The target was a beta-lactamase-inhibitor-like PepSY-like domain-containing protein from Segetibacter.

Target sequence: MKKLFIAALVALTISTSAFAQDVNQIDPKAVQNFEATFVGASKVEWTSKESFTKASFLQDEQKVEVFYNPDGDLIATTKQVKMEELPTFVKRTFTKKYSDYNVTEAFKFNADAETNYFVAAENDKESIVLKVANGSISVYSRTSKI

Starting minibinder: PRTIEIPFPDAEAAGFPPVRLEAPRPVSLSELFDALIDVEVRLRREGGEDSPERRRRLLLEAARRLLQ

Structure prediction before any mutation:
């Protein structure tokens, strides 16, 4: 049965996960699409939620997450990135407007054939998330520390 | 408690307030992405108009589940 062959392949990629016992509860169409796209991914952790199925893994020591809708179609990917990988204008804006913040993480977000970036940064007073889209930067969220 | 403010640019242009939540901890970018994808999937499956107001309500619901 083709499902048994796929389940054995998935078990090889998930066996390092704390939730390996629930492999048969992962949407097999999402697993099939994942294995066809992300050959050789290691330390894959699957998360099943009501509205999506997510695979989380490392690629070149950077965190990658892939989201599938209930039909098993890929709808989004996220990849942790370094500041050097952000568009040049983001670094210039950060120097001019956010010089008192330190970047804590940044992610490339791909959905609907668009690439956006999210940058988390903080200072002594607050944490912010900046959204980089369509050549511009906006404050996406703000969390006070005081 | 910390307050998280998430502006929706389209909702702000229409005069709707940003999403505001009291949170016991900062929300990671991974958790934020989970909420954004939940909203997108629910919009497509539940039908109805894709509007800034509806996206805001769905995001608020997703954020509340995340922070419980």
């Amino acid at each position: 049965m083709k499902k048994l062959f796929i389940a054995a392949l998935v078990a090889l990629t998930i066996s390092t996960s704390a939730f390996a016992q629930d492999v048969n509860q992962i949407d097999p169409k999402a697993v099939q699409n994942f294995e066809a796209t992300f050959v050789g991914a290691s330390k894959v952790e699957w998360t099943s939620k009501e509205s999506f199925t997510k695979a989380s893994f490392l690629q070149d020591e950077q965190k990658v997450e892939v989201f599938y809708n209930p039909d098993g179609d890929l709808i989004a990917t996220t990849k942790q990135v370094k500041m050097e990988e952000l568009p040049t204008f983001v670094k210039r804006t950060f120097t001019k407007k956010y010089s008192d913040y330190n970047v804590t993480e940044a992610f490339k977000f791909n959905a609907d054939a668009e690439t956006n970036y999210f940058v988390a940064a903080e200072n002594d007073k607050e944490s912010i998330v900046l959204k980089v889209a369509n050549g511009s930067i906006s404050v996406y969220s703000r969390t006070s520390k005081i | 408690p910390r307050t998280i403010e998430i502006p929706f640019p389209d909702a702000e242009a229409a005069g709707f307030p940003p999403v505001r939540l009291e949170a016991p901890r900062p929300v990671s970018l991974s958790e934020l992405f989970d909420a954004l994808i939940d909203v997108e999937v629910r919009l497509r499956r539940e039908g109805g108009e894709d509007s800034p107001e509806r996206r805001r309500r769905l995001l608020l619901e997703a954020a509340r589940r995340l922070l419980q």

Every structure and binding effect described here was predicted by computation rather than measured.

The first mutant, Arg2Val + Pro7Phe, improved predicted binding. Both swaps lay in the binder's first strand. Pro7 had touched only target Tyr140, whereas Phe7 lay against target Val139, Ser141 and Arg142 and formed a backbone hydrogen bond with Tyr140. Proline lacks an amide hydrogen, so replacing it probably helped the strands pair. Val2 added a contact with target Ser144, and binder Pro1 gained a backbone bond to target Ile146. This mutant became the parent sequence.

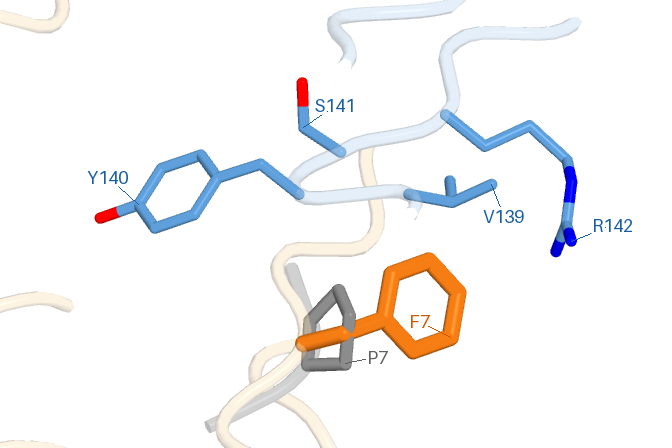
Pro7Phe beside target Val139, Tyr140, Ser141 and Arg142, with the old side chain gray, the new one orange and target residues blue. In every panel, a dashed line is a polar contact in that particular model; a bond that most other predictions lack is treated as absent in the text.

Glu5Arg + Leu29Ile + Asp38Gly left predicted binding essentially unchanged, and the parent sequence stayed. In the first strand, Arg5 lost the salt bridge to target Arg142 but preserved the backbone bond. In the second helix, Ile29 met target Phe107 and Val129 just as leucine had, while Gly38 gave up a hydrogen bond to target Ser51. Neither lost interaction seemed essential.

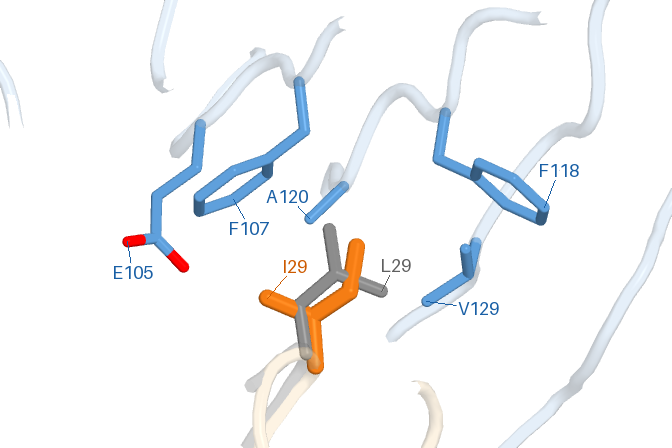
Leu29Ile among target Glu105, Phe107, Phe118, Ala120 and Val129.

With Pro1Val + Phe7Pro, computed binding went down, and the mutant was dropped. Val1, at the binder's N-terminus, lost hold of target Ile146. Restoring Pro7 removed the backbone bond to target Tyr140 and the contacts with Val139, Ser141 and Arg142. Both ends of the strand pairing thus appeared to loosen.

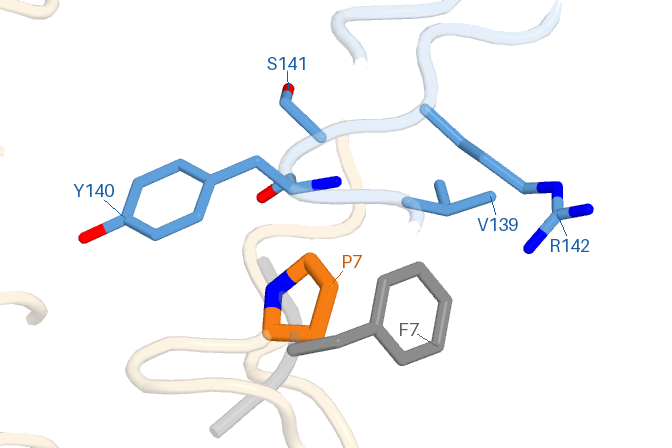
Phe7Pro beside target Val139, Tyr140, Ser141 and Arg142.

Glu5Phe + Pro26Met + Phe33Glu was strongly disfavored by the calculation and discarded. Phe33, in the second helix, had nestled against target Thr78, Phe107, Phe109 and Phe118. Glu33 lost the latter two and brought a negative charge near target Glu65, a likely penalty in an already oily site. Phe5 also forfeited the salt bridge to target Arg142, while Met26, in a loop, leaned on target Thr143.

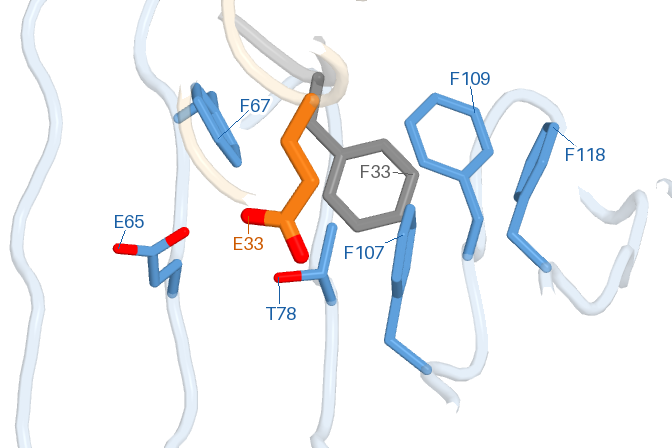
Phe33Glu among target Glu65, Phe67, Thr78, Phe107, Phe109 and Phe118.

The swaps Ile6Gln + Asp34Leu + Val41Gln reduced predicted binding sharply and were not kept. Polar Gln6 only grazed target Tyr140, where isoleucine had rested. In the second helix, Leu34 stayed against target Phe52 but could not replace aspartate's salt bridge to target Lys54. Gln41 kept touching target Ser51 and reached Ile75. Any of these changes in polarity could have contributed.

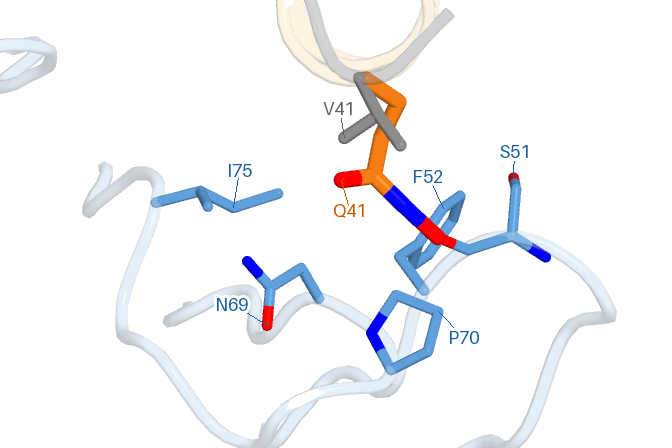
Val41Gln near target Ser51, Phe52, Asn69, Pro70 and Ile75.

Phe33Trp + Asp34Glu made no appreciable difference to computed binding, so the parent sequence remained. Trp33 retained phenylalanine's partners and added target Phe67. Glu34 preserved the salt bridge to target Lys54 and no longer sat close to target Glu65. The site apparently accepted a larger aromatic ring and a longer acid without rewarding them.

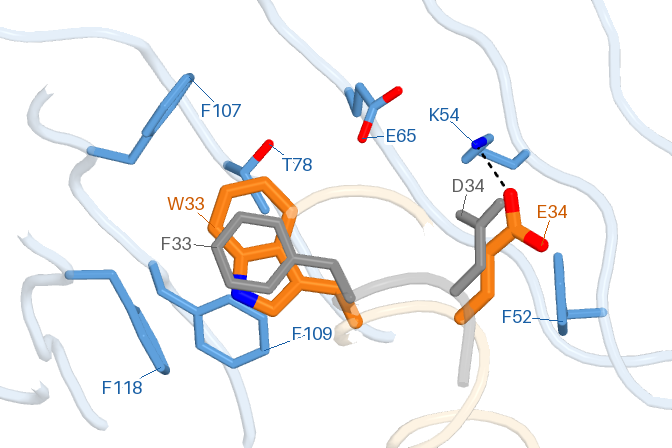
Phe33Trp + Asp34Glu with target Phe52, Lys54, Glu65, Thr78, Phe107, Phe109 and Phe118.

For Leu29Asn + Ile37Leu, the modelled interface deteriorated greatly, and the pair was rejected. Asn29 made a hydrogen bond to target Glu105 but lost the nonpolar contact with Val129. Further along the second helix, Leu37 kept target Phe52, Phe67 and Ala76 but no longer reached Ile75 or Phe109. The new bond probably could not make up for poorer hydrophobic packing at the two positions.

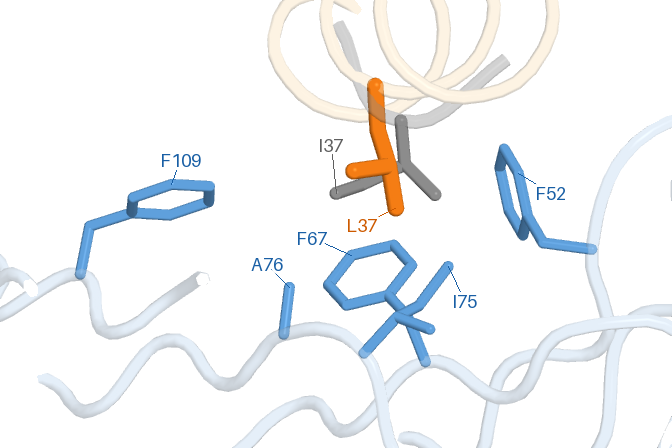
Ile37Leu among target Phe52, Phe67, Ile75, Ala76 and Phe109.

Ile37Met + Arg44His was neither favored nor disfavored by the calculation and was not carried forward. Unlike leucine, flexible Met37 reached all of isoleucine's partners, including target Ile75 and Phe109, suggesting that fit mattered here as well as hydrophobicity. His44, later in the same helix, lost the salt bridge to target Asp112 at no evident cost.

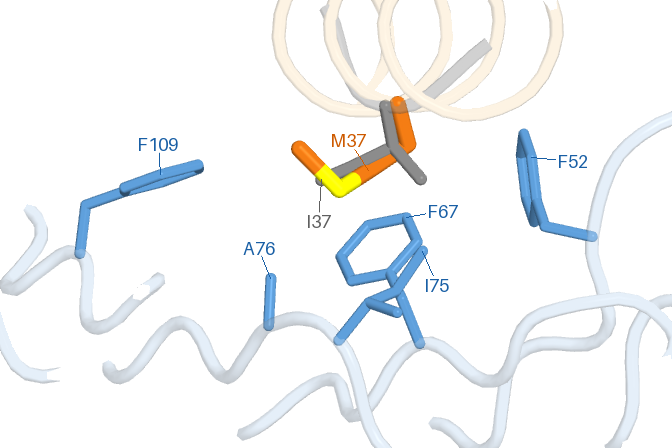
Ile37Met among target Phe52, Phe67, Ile75, Ala76 and Phe109.

Ile6Leu + Glu22Asp also left predicted binding about the same, and the parent sequence stood. Leu6 merely brushed target Tyr140, much as glutamine had, so that looser contact alone seemed unlikely to explain the earlier drop. Asp22, in the binder's second strand, touched target Ile146 as the longer glutamate had.

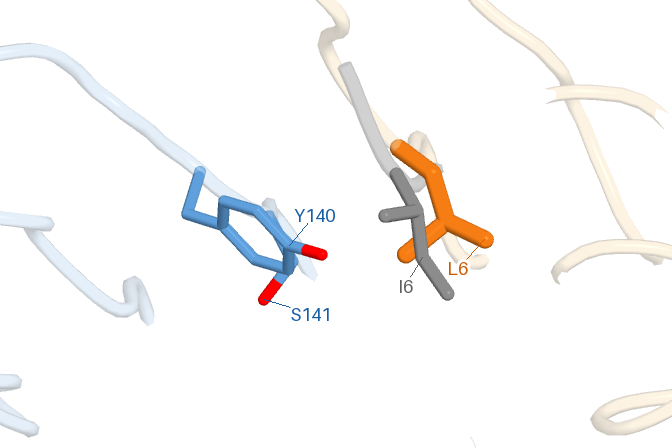
Ile6Leu beside target Tyr140 and Ser141.

With Thr3Val + Leu60Lys, computed binding went up. Val3 maintained the first strand's backbone bond to target Ser144 and added a contact with target Ile146, plausibly because a methyl group suited that nonpolar neighbor better than threonine's hydroxyl. Position 60, in the third helix, had no lasting target contact before or after. Both swaps entered the parent sequence.

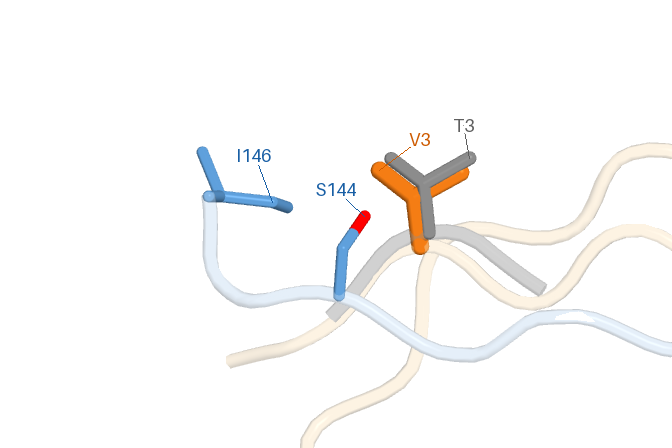
Thr3Val beside target Ser144 and Ile146.

Phe7Ser + Asp34Phe reduced predicted binding and was set aside. Ser7 preserved the backbone bond to target Tyr140 but lost the ring's packing along target Val139 to Arg142, hinting that position 7 needed bulk as well as a free amide. Phe34 spread across target Lys49, Phe52, Lys54 and Phe67, yet sacrificed the salt bridge to Lys54. The extra contacts did not offset whatever was lost.

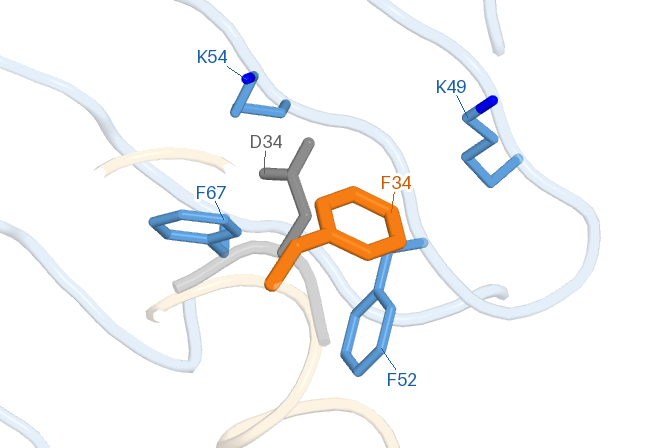
Asp34Phe among target Lys49, Phe52, Lys54 and Phe67.

After Asp38Ser + Leu59Ile, computed binding held steady, and the parent sequence was retained. Ser38 traded the hydrogen bond to target Ser51 for contact with Phe52, a further sign that the bond was dispensable. Ile59, in the third helix, only skimmed target Tyr140, like the leucine before it.

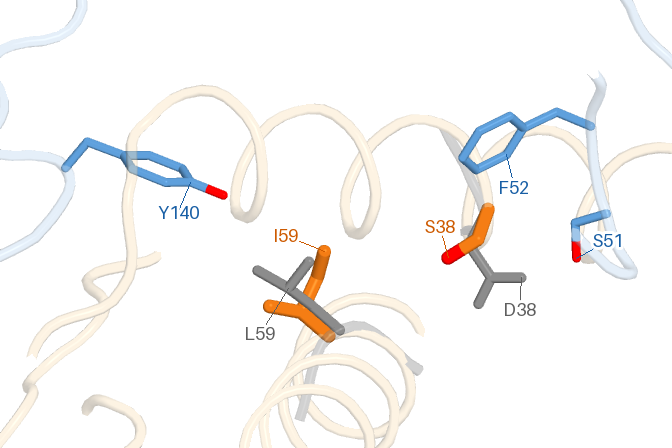
Asp38Ser + Leu59Ile with target Ser51, Phe52 and Tyr140.

Ile4Gly + Glu5Arg + Pro26Leu was disfavored by the calculation and not adopted. Position 4 had made little contact, but glycine tends to destabilize strands. Arg5 lost the salt bridge, and its backbone bonded to target Thr143 instead of Arg142. Binder Pro1 released target Ile146, while Leu26 settled against target Ser127 and Thr143. Since Arg5 had been tolerated earlier, the glycine or the loop swap may have disturbed the strand pairing.

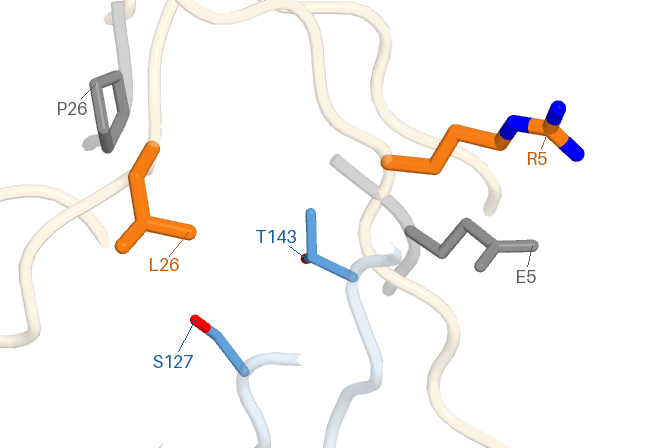
Glu5Arg + Pro26Leu near target Ser127 and Thr143, with the old binder laid onto the new pose.

Val2Ile + Val41Ser + Arg44Met lowered computed binding, so the parent sequence was kept. Ile2 still touched target Thr143 but exchanged Ser144 for Lys145. Ser41 gained a hydrogen bond to the backbone of target Ser51, and Met44 lost the salt bridge to target Asp112. That bridge had seemed expendable, leaving the bulkier residue at 2 or the polar one at 41 as likelier causes.

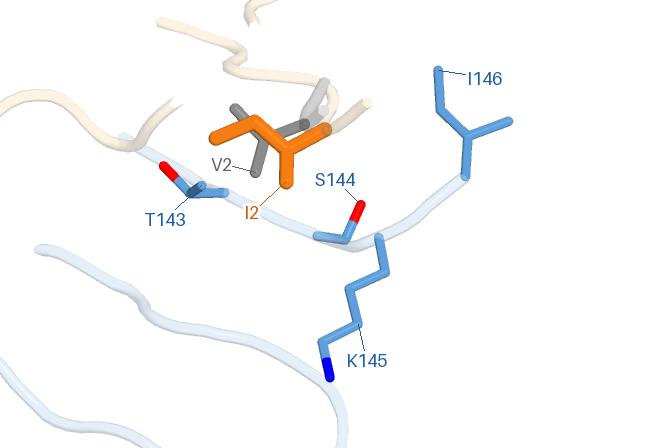
Val2Ile beside target Thr143, Ser144, Lys145 and Ile146.

With Ile4Val + Phe8Leu + Val27Pro, the modelled interface improved, and the mutant became the parent sequence. The swapped residues' own contacts did not explain this: Val4 and loop residue Pro27 touched the target only lightly, and Leu8, also in a loop, made no steady contact. Nearby, binder Glu5 and Leu29 gained backbone hydrogen bonds to target Ser141 and Glu105, respectively, and binder Pro26 met target Thr143. Proline may have stiffened the loop leading into the second helix.

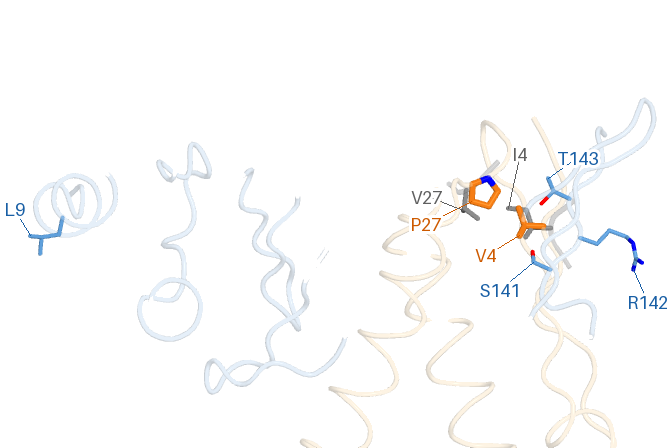
Ile4Val + Val27Pro with target Leu9, Ser141, Arg142 and Thr143.

Pro1Gln + Phe7Tyr + Lys60Leu left predicted binding unchanged and was passed over. Gln1 still touched target Ile146, though without the backbone bond. Tyr7 reproduced most of phenylalanine's packing and its backbone bond to target Tyr140. Leu60 again made no steady contact, and this uneventful reversal suggested that Val3 had driven the earlier gain.

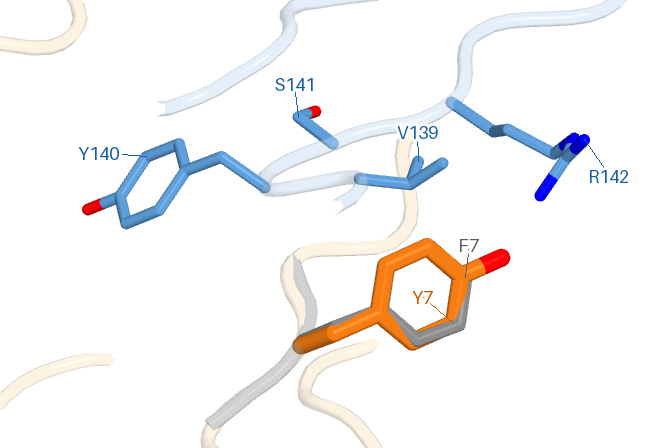
Phe7Tyr beside target Val139, Tyr140, Ser141 and Arg142.

For Glu22Met + Arg42Gln + Arg44Leu, computed binding scarcely moved, and the parent sequence stayed. Met22 kept the contact with target Ile146. In the second helix, Gln42 turned a salt bridge with target Glu50 into a hydrogen bond, and Leu44 lost the bridge to target Asp112. Binder Arg45 now paired with Glu50, so these peripheral charges appeared replaceable.

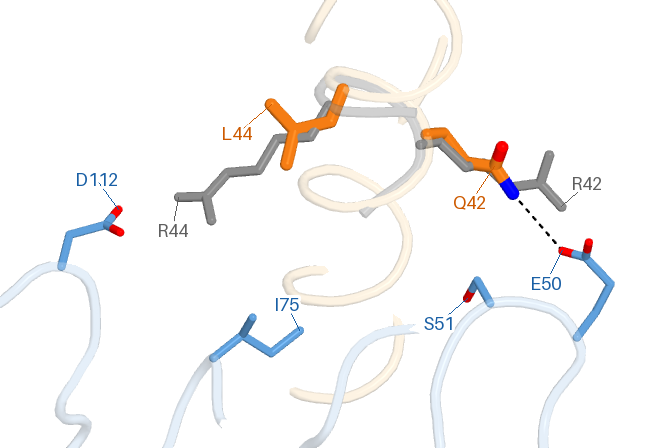
Arg42Gln + Arg44Leu with target Glu50, Ser51, Ile75 and Asp112.

Pro1Gln + Ile6Val had no clear effect on predicted binding and was not taken up. Gln1 lost the backbone bond to target Ile146 and hardly touched it, again suggesting that the N-terminal bond was optional. Val6, smaller than isoleucine but likewise branched and nonpolar, still rested on target Tyr140.

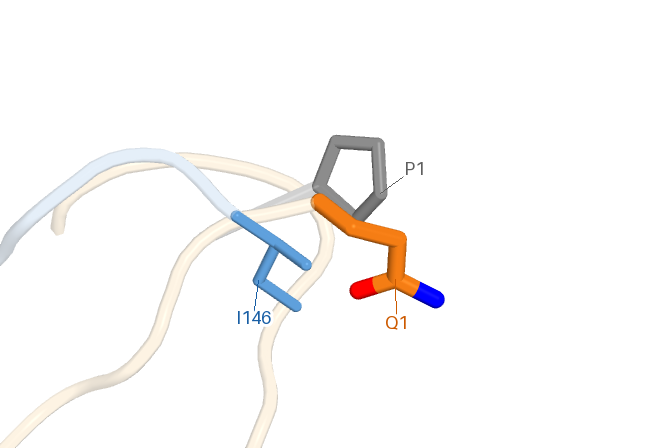
Pro1Gln beside target Ile146.

The best design combined Arg2Val + Thr3Val + Ile4Val + Pro7Phe + Phe8Leu + Val27Pro + Leu60Lys. The calculation favored it by a wide margin over the starting binder, and its interface was predicted with confidence.

Final sequence: PVVVEIFLPDAEAAGFPPVRLEAPRPPSLSELFDALIDVEVRLRREGGEDSPERRRRLLKEAARRLLQ

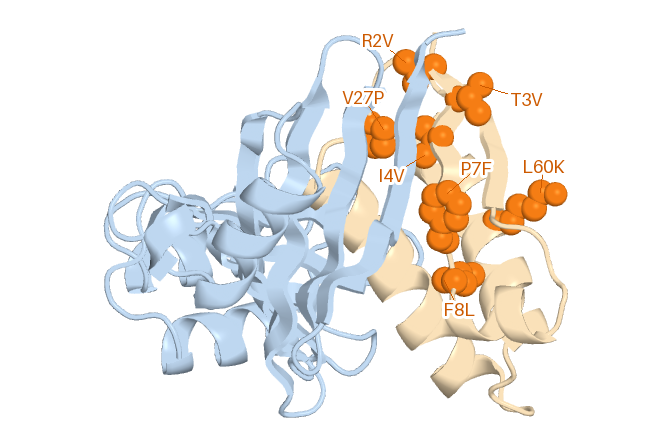
The whole final complex, with the target pale blue, the binder pale orange and the side chains that differ from the start as orange spheres.

Overall, the predictions favored a binder that paired its first strand with target residues Tyr140 to Ile146 and laid its second helix across the target's aromatic face, though grouped swaps left each residue's share uncertain. In the binder's strand, they favored valine at positions 2 to 4, a nonpolar residue at 6 and phenylalanine or tyrosine at 7. In its helix, they favored leucine or isoleucine at 29 against target Phe107 and Val129, an aromatic ring at 33 among target Phe107, Phe109 and Phe118, an acid at 34 facing target Lys54, isoleucine or methionine at 37 reaching target Ile75 and Phe109, and valine at 41. Proline suited the loop at 27, while binder positions 22, 38, 42 and 44 tolerated change.

The swaps to avoid, judging from the disfavored mutants, were glycine at binder position 4, proline or serine at 7, polar residues at 6, 29, 33 or 41, nonpolar residues at 34 and leucine at 37.